A histidine, set in a loop beside a hydrophobic stretch of helix, marked the binding site on a NarL/FixJ family DNA-binding response regulator from Micromonosporaceae. An 88-residue minibinder lay across this site, using two helices.

Target sequence: MPGLTIAIVDGHAVFRTAVAAYLESKGIEVAVNVATGDELLAGMRAHPVDIAVVDVRLTPDSDEGGIELARTVKREFPEAAILILSAYTATDQAIRLISDFEQSIGYLRKDEVDVDDLGVQLTRLVAGQQVLGRSFVDRLLRPTIRESALTSLTRQEREVLRLIAQGYSNAGIGGALSLAERTVEDHVRRIFTKLNITSEGAAPTNKRVLAVLTWLRENSPD

Starting binder: MSEKEIKEELAMEILEIFAQEYIEAKKELKKAEKELKKLAKEGDLKKGLDVLMKATMIVEIKRKNVSDFMADFPILHERFEEILEANQ

Modelled complex:
């Protein structure tokens, strides 16, 4: 039995309108449906809600403005539950937010939302539970290792990376370093692993490009 | 060519790749928006919303790739705006 009243903040109008229409078709009232954090806060002052659904990225200039907004909502409206929707796996800031408030707060990636289940998940949040997607739980259970990516490379791996940055193919690197091409391929694979070059999502990010990005960052003037 | 000039040219080339991926993702999002409107009129808003959620996620991922890269090379901001304008 719904009877929930929610607020939604998301910069993408078609998305938030469609989500609101779907939730209303299931008997959930969307009392606040806005694009900005300021509009959300003003709306929640005027229309008490049970849950605020907050997008992590609200402006082009801030990747995590929604995390800070969620913190403000919890301080100003402590009875309101919060569901954070994100395109990304949780950051350290999102983990800290969830840890700081512990109850009635959730974090889901947008690809983890099954809209058929959303009503149940919102009900769980109002009941004081956390709603955490698999990607959040996986991130939470794995240690965060902070290390300089390039300091973990061997001297030969750094030479291979330098040649990659200069546009050499694996065959060209082999010629320059007197290595078999298969050996170069193994070095490249190890470099990618050590630089943690796996982008979030299935989108093909060129691993060679990302390795070059890491080299450029270390060697960029400030 | 100096090492700085090589880095700047490579950075511009990488930005072009990321920018084109972002532009393509935005085109797919517009297709998803049109599909949502069609499916909503056919009474299948849920299916349209599932498609839209995936498309919005991809756009945000591609935008983050660009913004993360430009954070390391602020000189690229003007170039990125030029690429976006050229592909309107």
């Amino acid at each position: 039995m719904p009877g929930l009243t929610i607020a939604i903040v998301d910069g993408h109008a078609v998305f938030r309108t469609a989500v609101a229409a779907y939730l209303e078709s299931k008997g959930i009232e969307v009392a606040v449906n806005v694009a900005t954090g300021d509009e959300l806060l003003a709306g929640m002052r005027a229309h008490p809600v049970d849950i605020a659904v907050v997008d992590v990225r609200l402006t082009p200039d801030s990747d995590e403005g929604g995390i800070e907004l969620a913190r403000t909502v919890k301080r100003e409206f402590p009875e309101a539950a919060i569901l954070i929707l994100s395109a990304y796996t949780a950051t350290d800031q999102a983990i800290r937010l969830i840890s700081d408030f512990e109850q009635s707060i959730g974090y889901l990636r947008k690809d983890e939302v099954d809209v058929d289940d959303l009503g149940v998940q919102l009900t769980r949040l109002v009941a004081g539970q956390q709603v955490l997607g698999r990607s959040f739980v996986d991130r939470l259970l794995r240690p965060t290792i902070r290390e300089s990516a390039l300091t973990s490379l061997t001297r030969q791996e750094r030479e291979v990376l330098r040649l990659i940055a200069q546009g050499y193919s694996n065959a060209g690197i082999g010629g320059a370093l007197s290595l078999a091409e298969r050996t170069v391929e193994d070095h490249v694979r190890r470099i990618f692993t050590k630089l943690n070059i796996t982008s979030e999502g299935a989108a093909p990010t060129n691993k060679r490009v990302l390795a070059v990005l890491t080299w450029l960052r270390e060697n960029s003037p400030d | 060519m100096s090492e700085k000039e090589i880095k700047e040219e490579l950075a511009m080339e990488i930005l072009e790749i990321f920018a084109q991926e972002y532009i393509e993702a935005k085109k797919e999002l517009k297709k998803a928006e049109k599909e949502l409107k069609k499916l909503a009129k056919e009474g299948d808003l849920k299916k349209g919303l599932d498609v839209l959620m995936k498309a919005t996620m991809i756009v945000e991922i591609k935008r983050k790739n660009v913004s993360d890269f430009m954070a390391d090379f602020p000189i690229l901001h003007e170039r990125f705006e030029e690429i976006l304008e050229a592909n309107q």

Every structure here, and every gain, loss or tie in binding, was computed rather than measured. Each round made one substitution in the template, the best binder up to that point.

## Round 1: K7T

K7T replaced a first-helix lysine that lay against target W215, L216 and N219 and hydrogen-bonded to the N219 backbone. The variant was predicted to be about as able to bind. Threonine made no steady contact, suggesting that the lysine's interactions were dispensable.

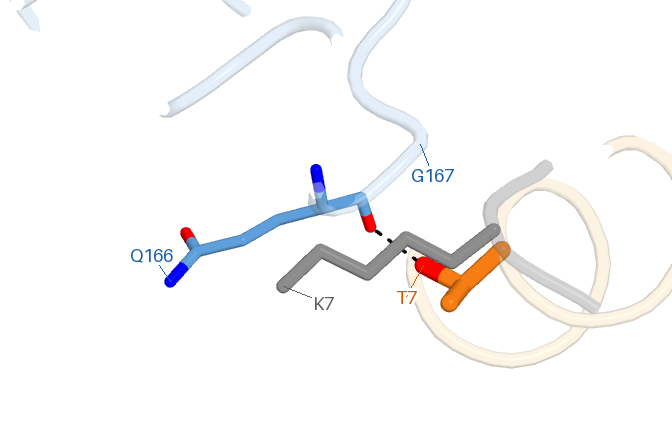
K7T near target Q166 and G167 (blue), with the old side chain (gray) overlaid on the pose of the new one (orange). Here and below, any dashes link polar atoms that lie close in one sampled model; the description keeps to bonds found in a majority of the models.

## Round 2: I17W

I17W enlarged a first-helix residue that grazed target V209. The model expected essentially unaltered binding. The pose shifted, and the tryptophan found no lasting partner, so its added surface probably went unused.

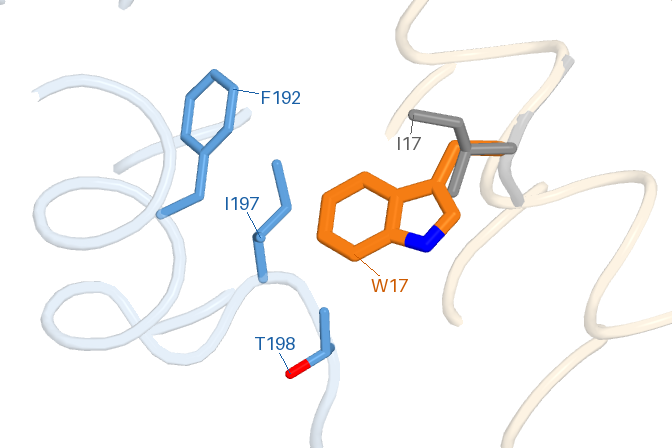
I17W near target F192, I197 and T198, with the old binder laid onto the new pose.

## Round 3: K62F

K62F replaced a second-helix lysine that brushed target A203 and P204. Introducing it kept predicted affinity about level. The ring settled against both residues, but this extra loop contact brought no evident benefit.

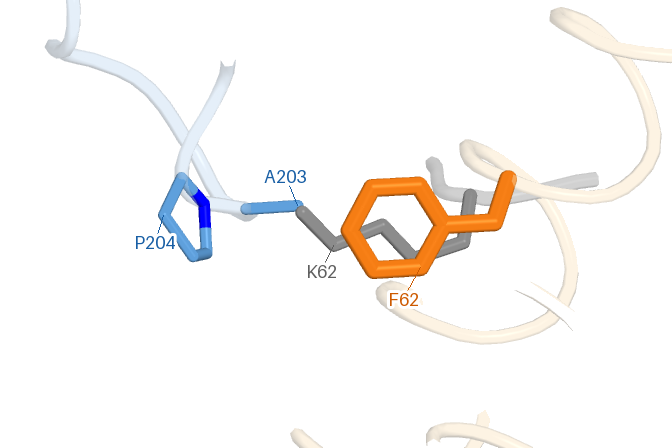
K62F beside target A203 and P204.

## Round 4: F69L

F69L shrank a second-helix side chain that rested on target L213. With this substitution, predicted binding improved, and the variant became the template. Leucine only skimmed target L213 and R217, while binder T56, M57 and I61 gained contacts with target F15, A202 and A203, respectively. Removing the ring may have let the helix seat better.

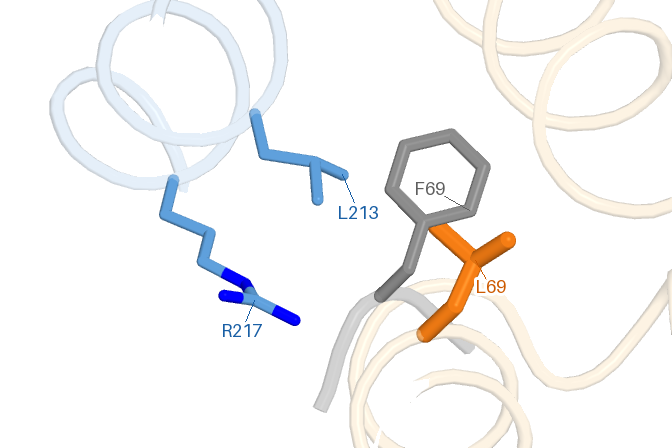
F69L beside target L213 and R217.

## Round 5: M57L

M57L altered a second-helix methionine that touched target A87, R109, K110, D111 and A202. In its presence, modelled binding appeared diminished. Leucine retained only A87 and D111, and its branched shape may have fitted poorly where the flexible methionine had lain.

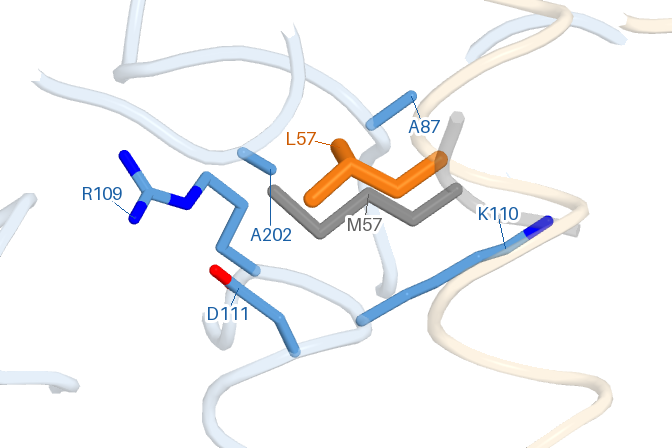
M57L among target A87, R109, K110, D111 and A202.

## Round 6: K62I

K62I removed a lysine that, in this template, hydrogen-bonded to the backbone of target P204. The complex showed little change in computed binding. Isoleucine had no steady partner, though a new hydrogen bond from binder E21 to target T205 may have compensated.

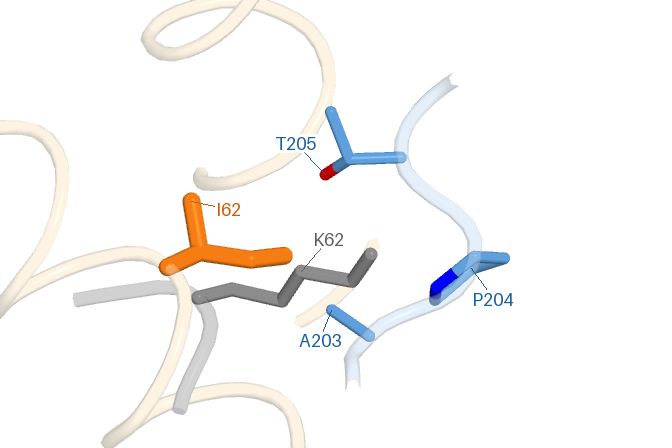
K62I near target A203, P204 and T205.

## Round 7: I17L

I17L moved the branch point of the side chain that grazed target V209. The variant was predicted to bind about equally well. Leucine packed more fully against V209, but binder K62 lost its hydrogen bond to target P204, possibly an even trade.

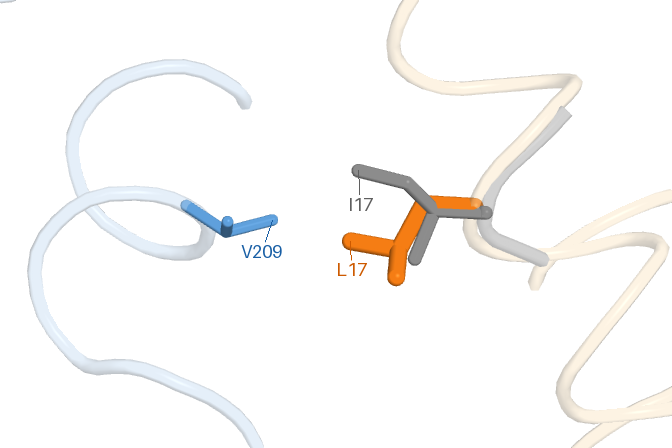
I17L beside target V209.

## Round 8: E33R

E33R reversed the charge of a first-helix residue lying against target V14. The model expected diminished binding. It could not place this variant reliably, so no contacts were available to explain the loss.

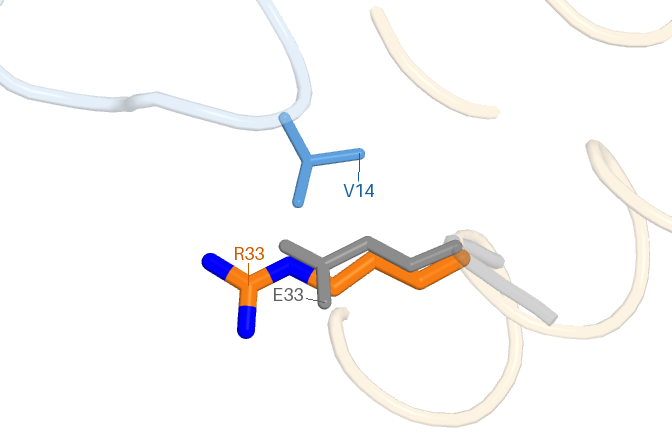
E33R with target V14.

## Round 9: I14M

I14M changed a first-helix isoleucine nestled among target V209, V212 and L213. Introducing it left predicted affinity much the same. Methionine kept V209 and V212, apparently enough coverage of this hydrophobic patch.

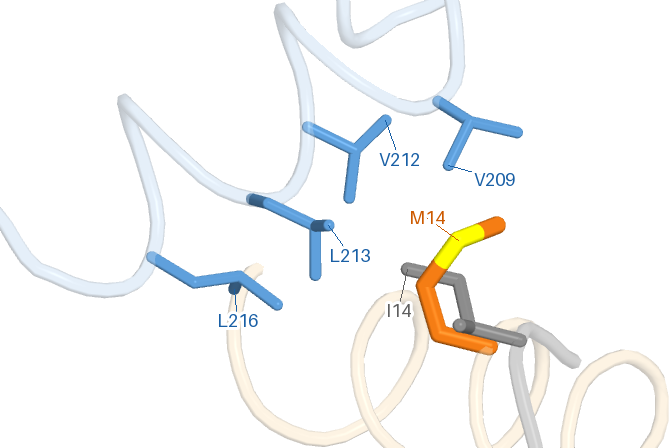
I14M near target V209, V212, L213 and L216.

## Round 10: M57A

M57A cut back the methionine spanning target A87, R109, K110, D111 and A202. Predicted binding held steady. Alanine reached only A87, so lost contacts alone could hardly explain the earlier penalty for leucine. An awkward shape was the likelier cause.

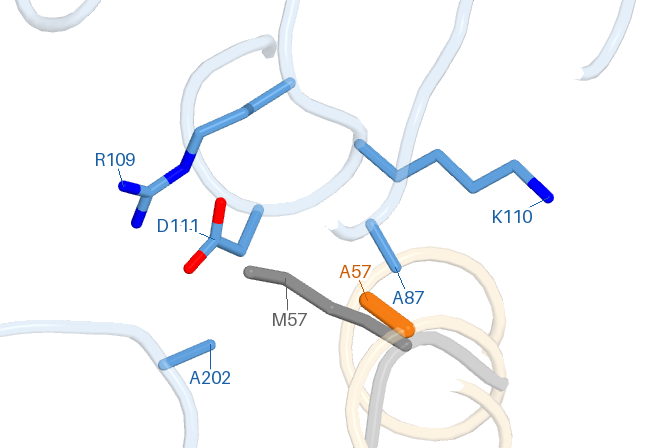
M57A among target A87, R109, K110, D111 and A202.

## Round 11: L36Y

L36Y replaced a first-helix leucine that scarcely reached target V14 and A18. In its presence, modelled binding appeared greatly enhanced, and the variant became the template. Tyrosine packed against both residues, its broad ring probably covering hydrophobic surface that leucine had left exposed. Farther along the helix, binder E3 and I6 gained contact with target W215.

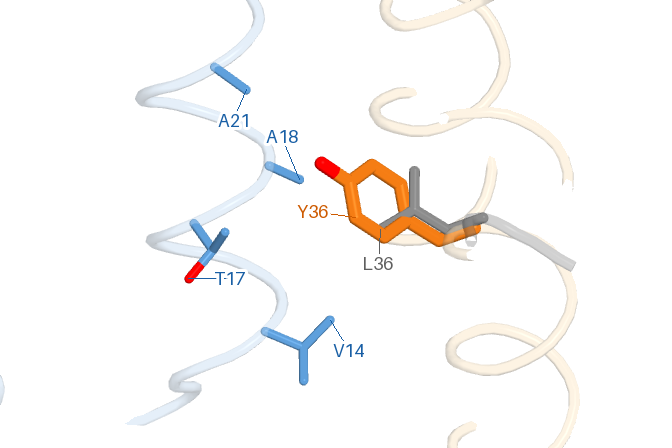
L36Y beside target V14, T17, A18 and A21.

## Round 12: E60M

E60M replaced a second-helix glutamate that hydrogen-bonded to target H12, formed a salt bridge with K110 and touched A87, although it lay near the target's acidic D10 and D55. The complex showed severely impaired binding in the prediction. Methionine touched target R57, A87 and Y88 and kept a backbone hydrogen bond to Y88. Such packing apparently could not replace the carboxylate's polar interactions.

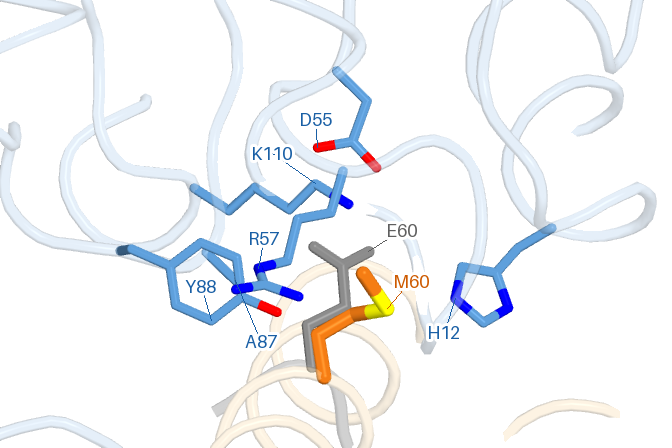
E60M among target H12, D55, R57, A87, Y88 and K110.

## Round 13: L52A

L52A shortened a second-helix leucine that contacted target V14 and F15. The variant was predicted to be better able to bind and became the template. Alanine kept only V14, while binder Y36 reached target T17 and binder E60 formed a salt bridge with target R57. Less bulk may have allowed these residues to settle more favorably.

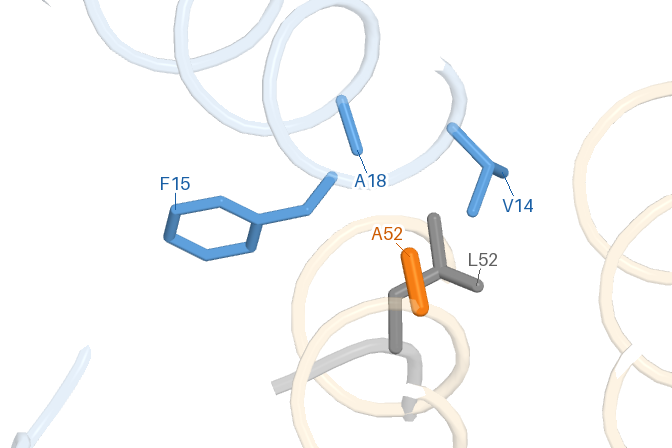
L52A beside target V14, F15 and A18.

## Round 14: I61W

I61W enlarged a second-helix residue resting on target A203. The model expected roughly unaltered binding. Tryptophan met target Y88 and A202 and hydrogen-bonded to the A87 backbone, gains perhaps offset by losses elsewhere, including the salt bridge from binder R63 to target D63.

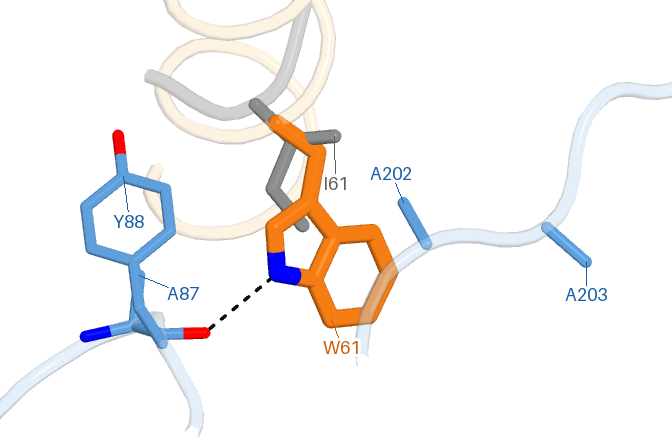
I61W among target A87, Y88, A202 and A203.

## Round 15: E33V

E33V removed the charge from the residue lying against target V14. Introducing it preserved predicted affinity. Valine kept that contact, suggesting that the acid was unnecessary and that the earlier penalty arose from arginine's length or positive charge.

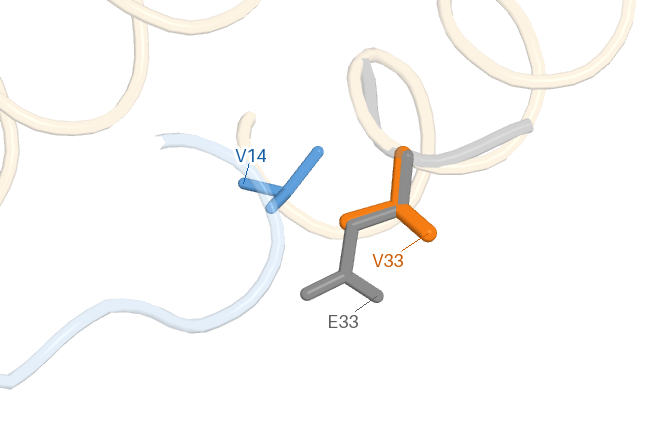
E33V beside target V14.

## Round 16: R63Y

R63Y replaced a second-helix arginine that paired with target D63 but also lay against the like-charged target R57. Computed binding held steady. Tyrosine still touched R57, and losing an attraction together with a repulsion may have balanced out.

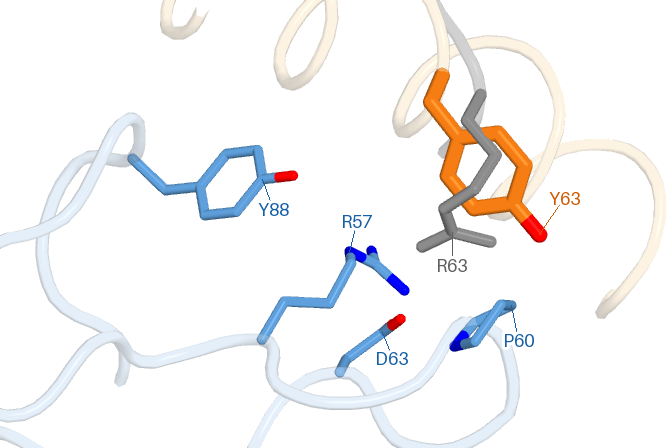
R63Y near target R57, P60, D63 and Y88.

## Round 17: E3V

E3V changed a glutamate near the binder's amino terminus that leaned on target W215. Modelled binding appeared unaffected. Valine made no persistent contact, implying that this peripheral interaction contributed little.

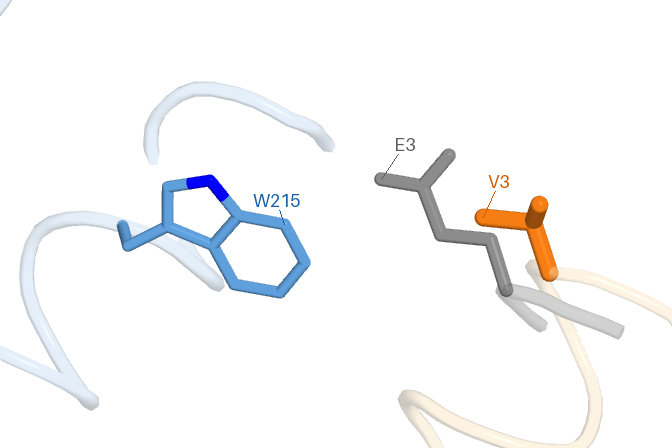
E3V near target W215.

## What the predictions favored

The best design carried F69L, L36Y and L52A. It was predicted to bind far better than the starting binder, and its interface was modelled with confidence.

Final binder: MSEKEIKEELAMEILEIFAQEYIEAKKELKKAEKEYKKLAKEGDLKKGLDVAMKATMIVEIKRKNVSDLMADFPILHERFEEILEANQ

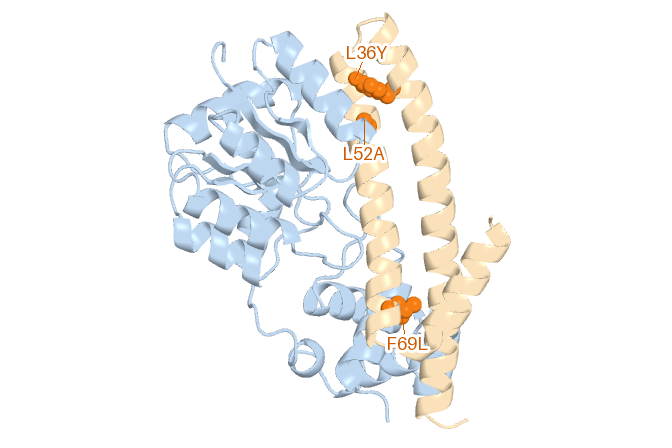
The final complex, with the target in pale blue, the binder in pale orange and the substituted side chains Y36, A52 and L69 as orange spheres.

The predictions favored a binder that covered two hydrophobic patches and satisfied the polar loops between them. At the patch around target V14 and A18, they preferred tyrosine at binder position 36 and a small alanine at 52. Binder L45, L49 and M53 supplied further hydrophobic packing, though none was varied. At the patch around target V209 and L213, binder position 14 accepted isoleucine or methionine, and position 69 did better with leucine than with phenylalanine. Among the loops, the model favored glutamate at binder position 60, within reach of target H12 and a basic partner.

The substitutions to avoid, by these predictions, were methionine at 60 above all, then leucine at 57 and arginine at 33. Binder positions 3, 7, 17, 61, 62 and 63 tolerated what was tried but gained nothing. Suitable shape and polar pairing appeared to matter more than simply adding contacts.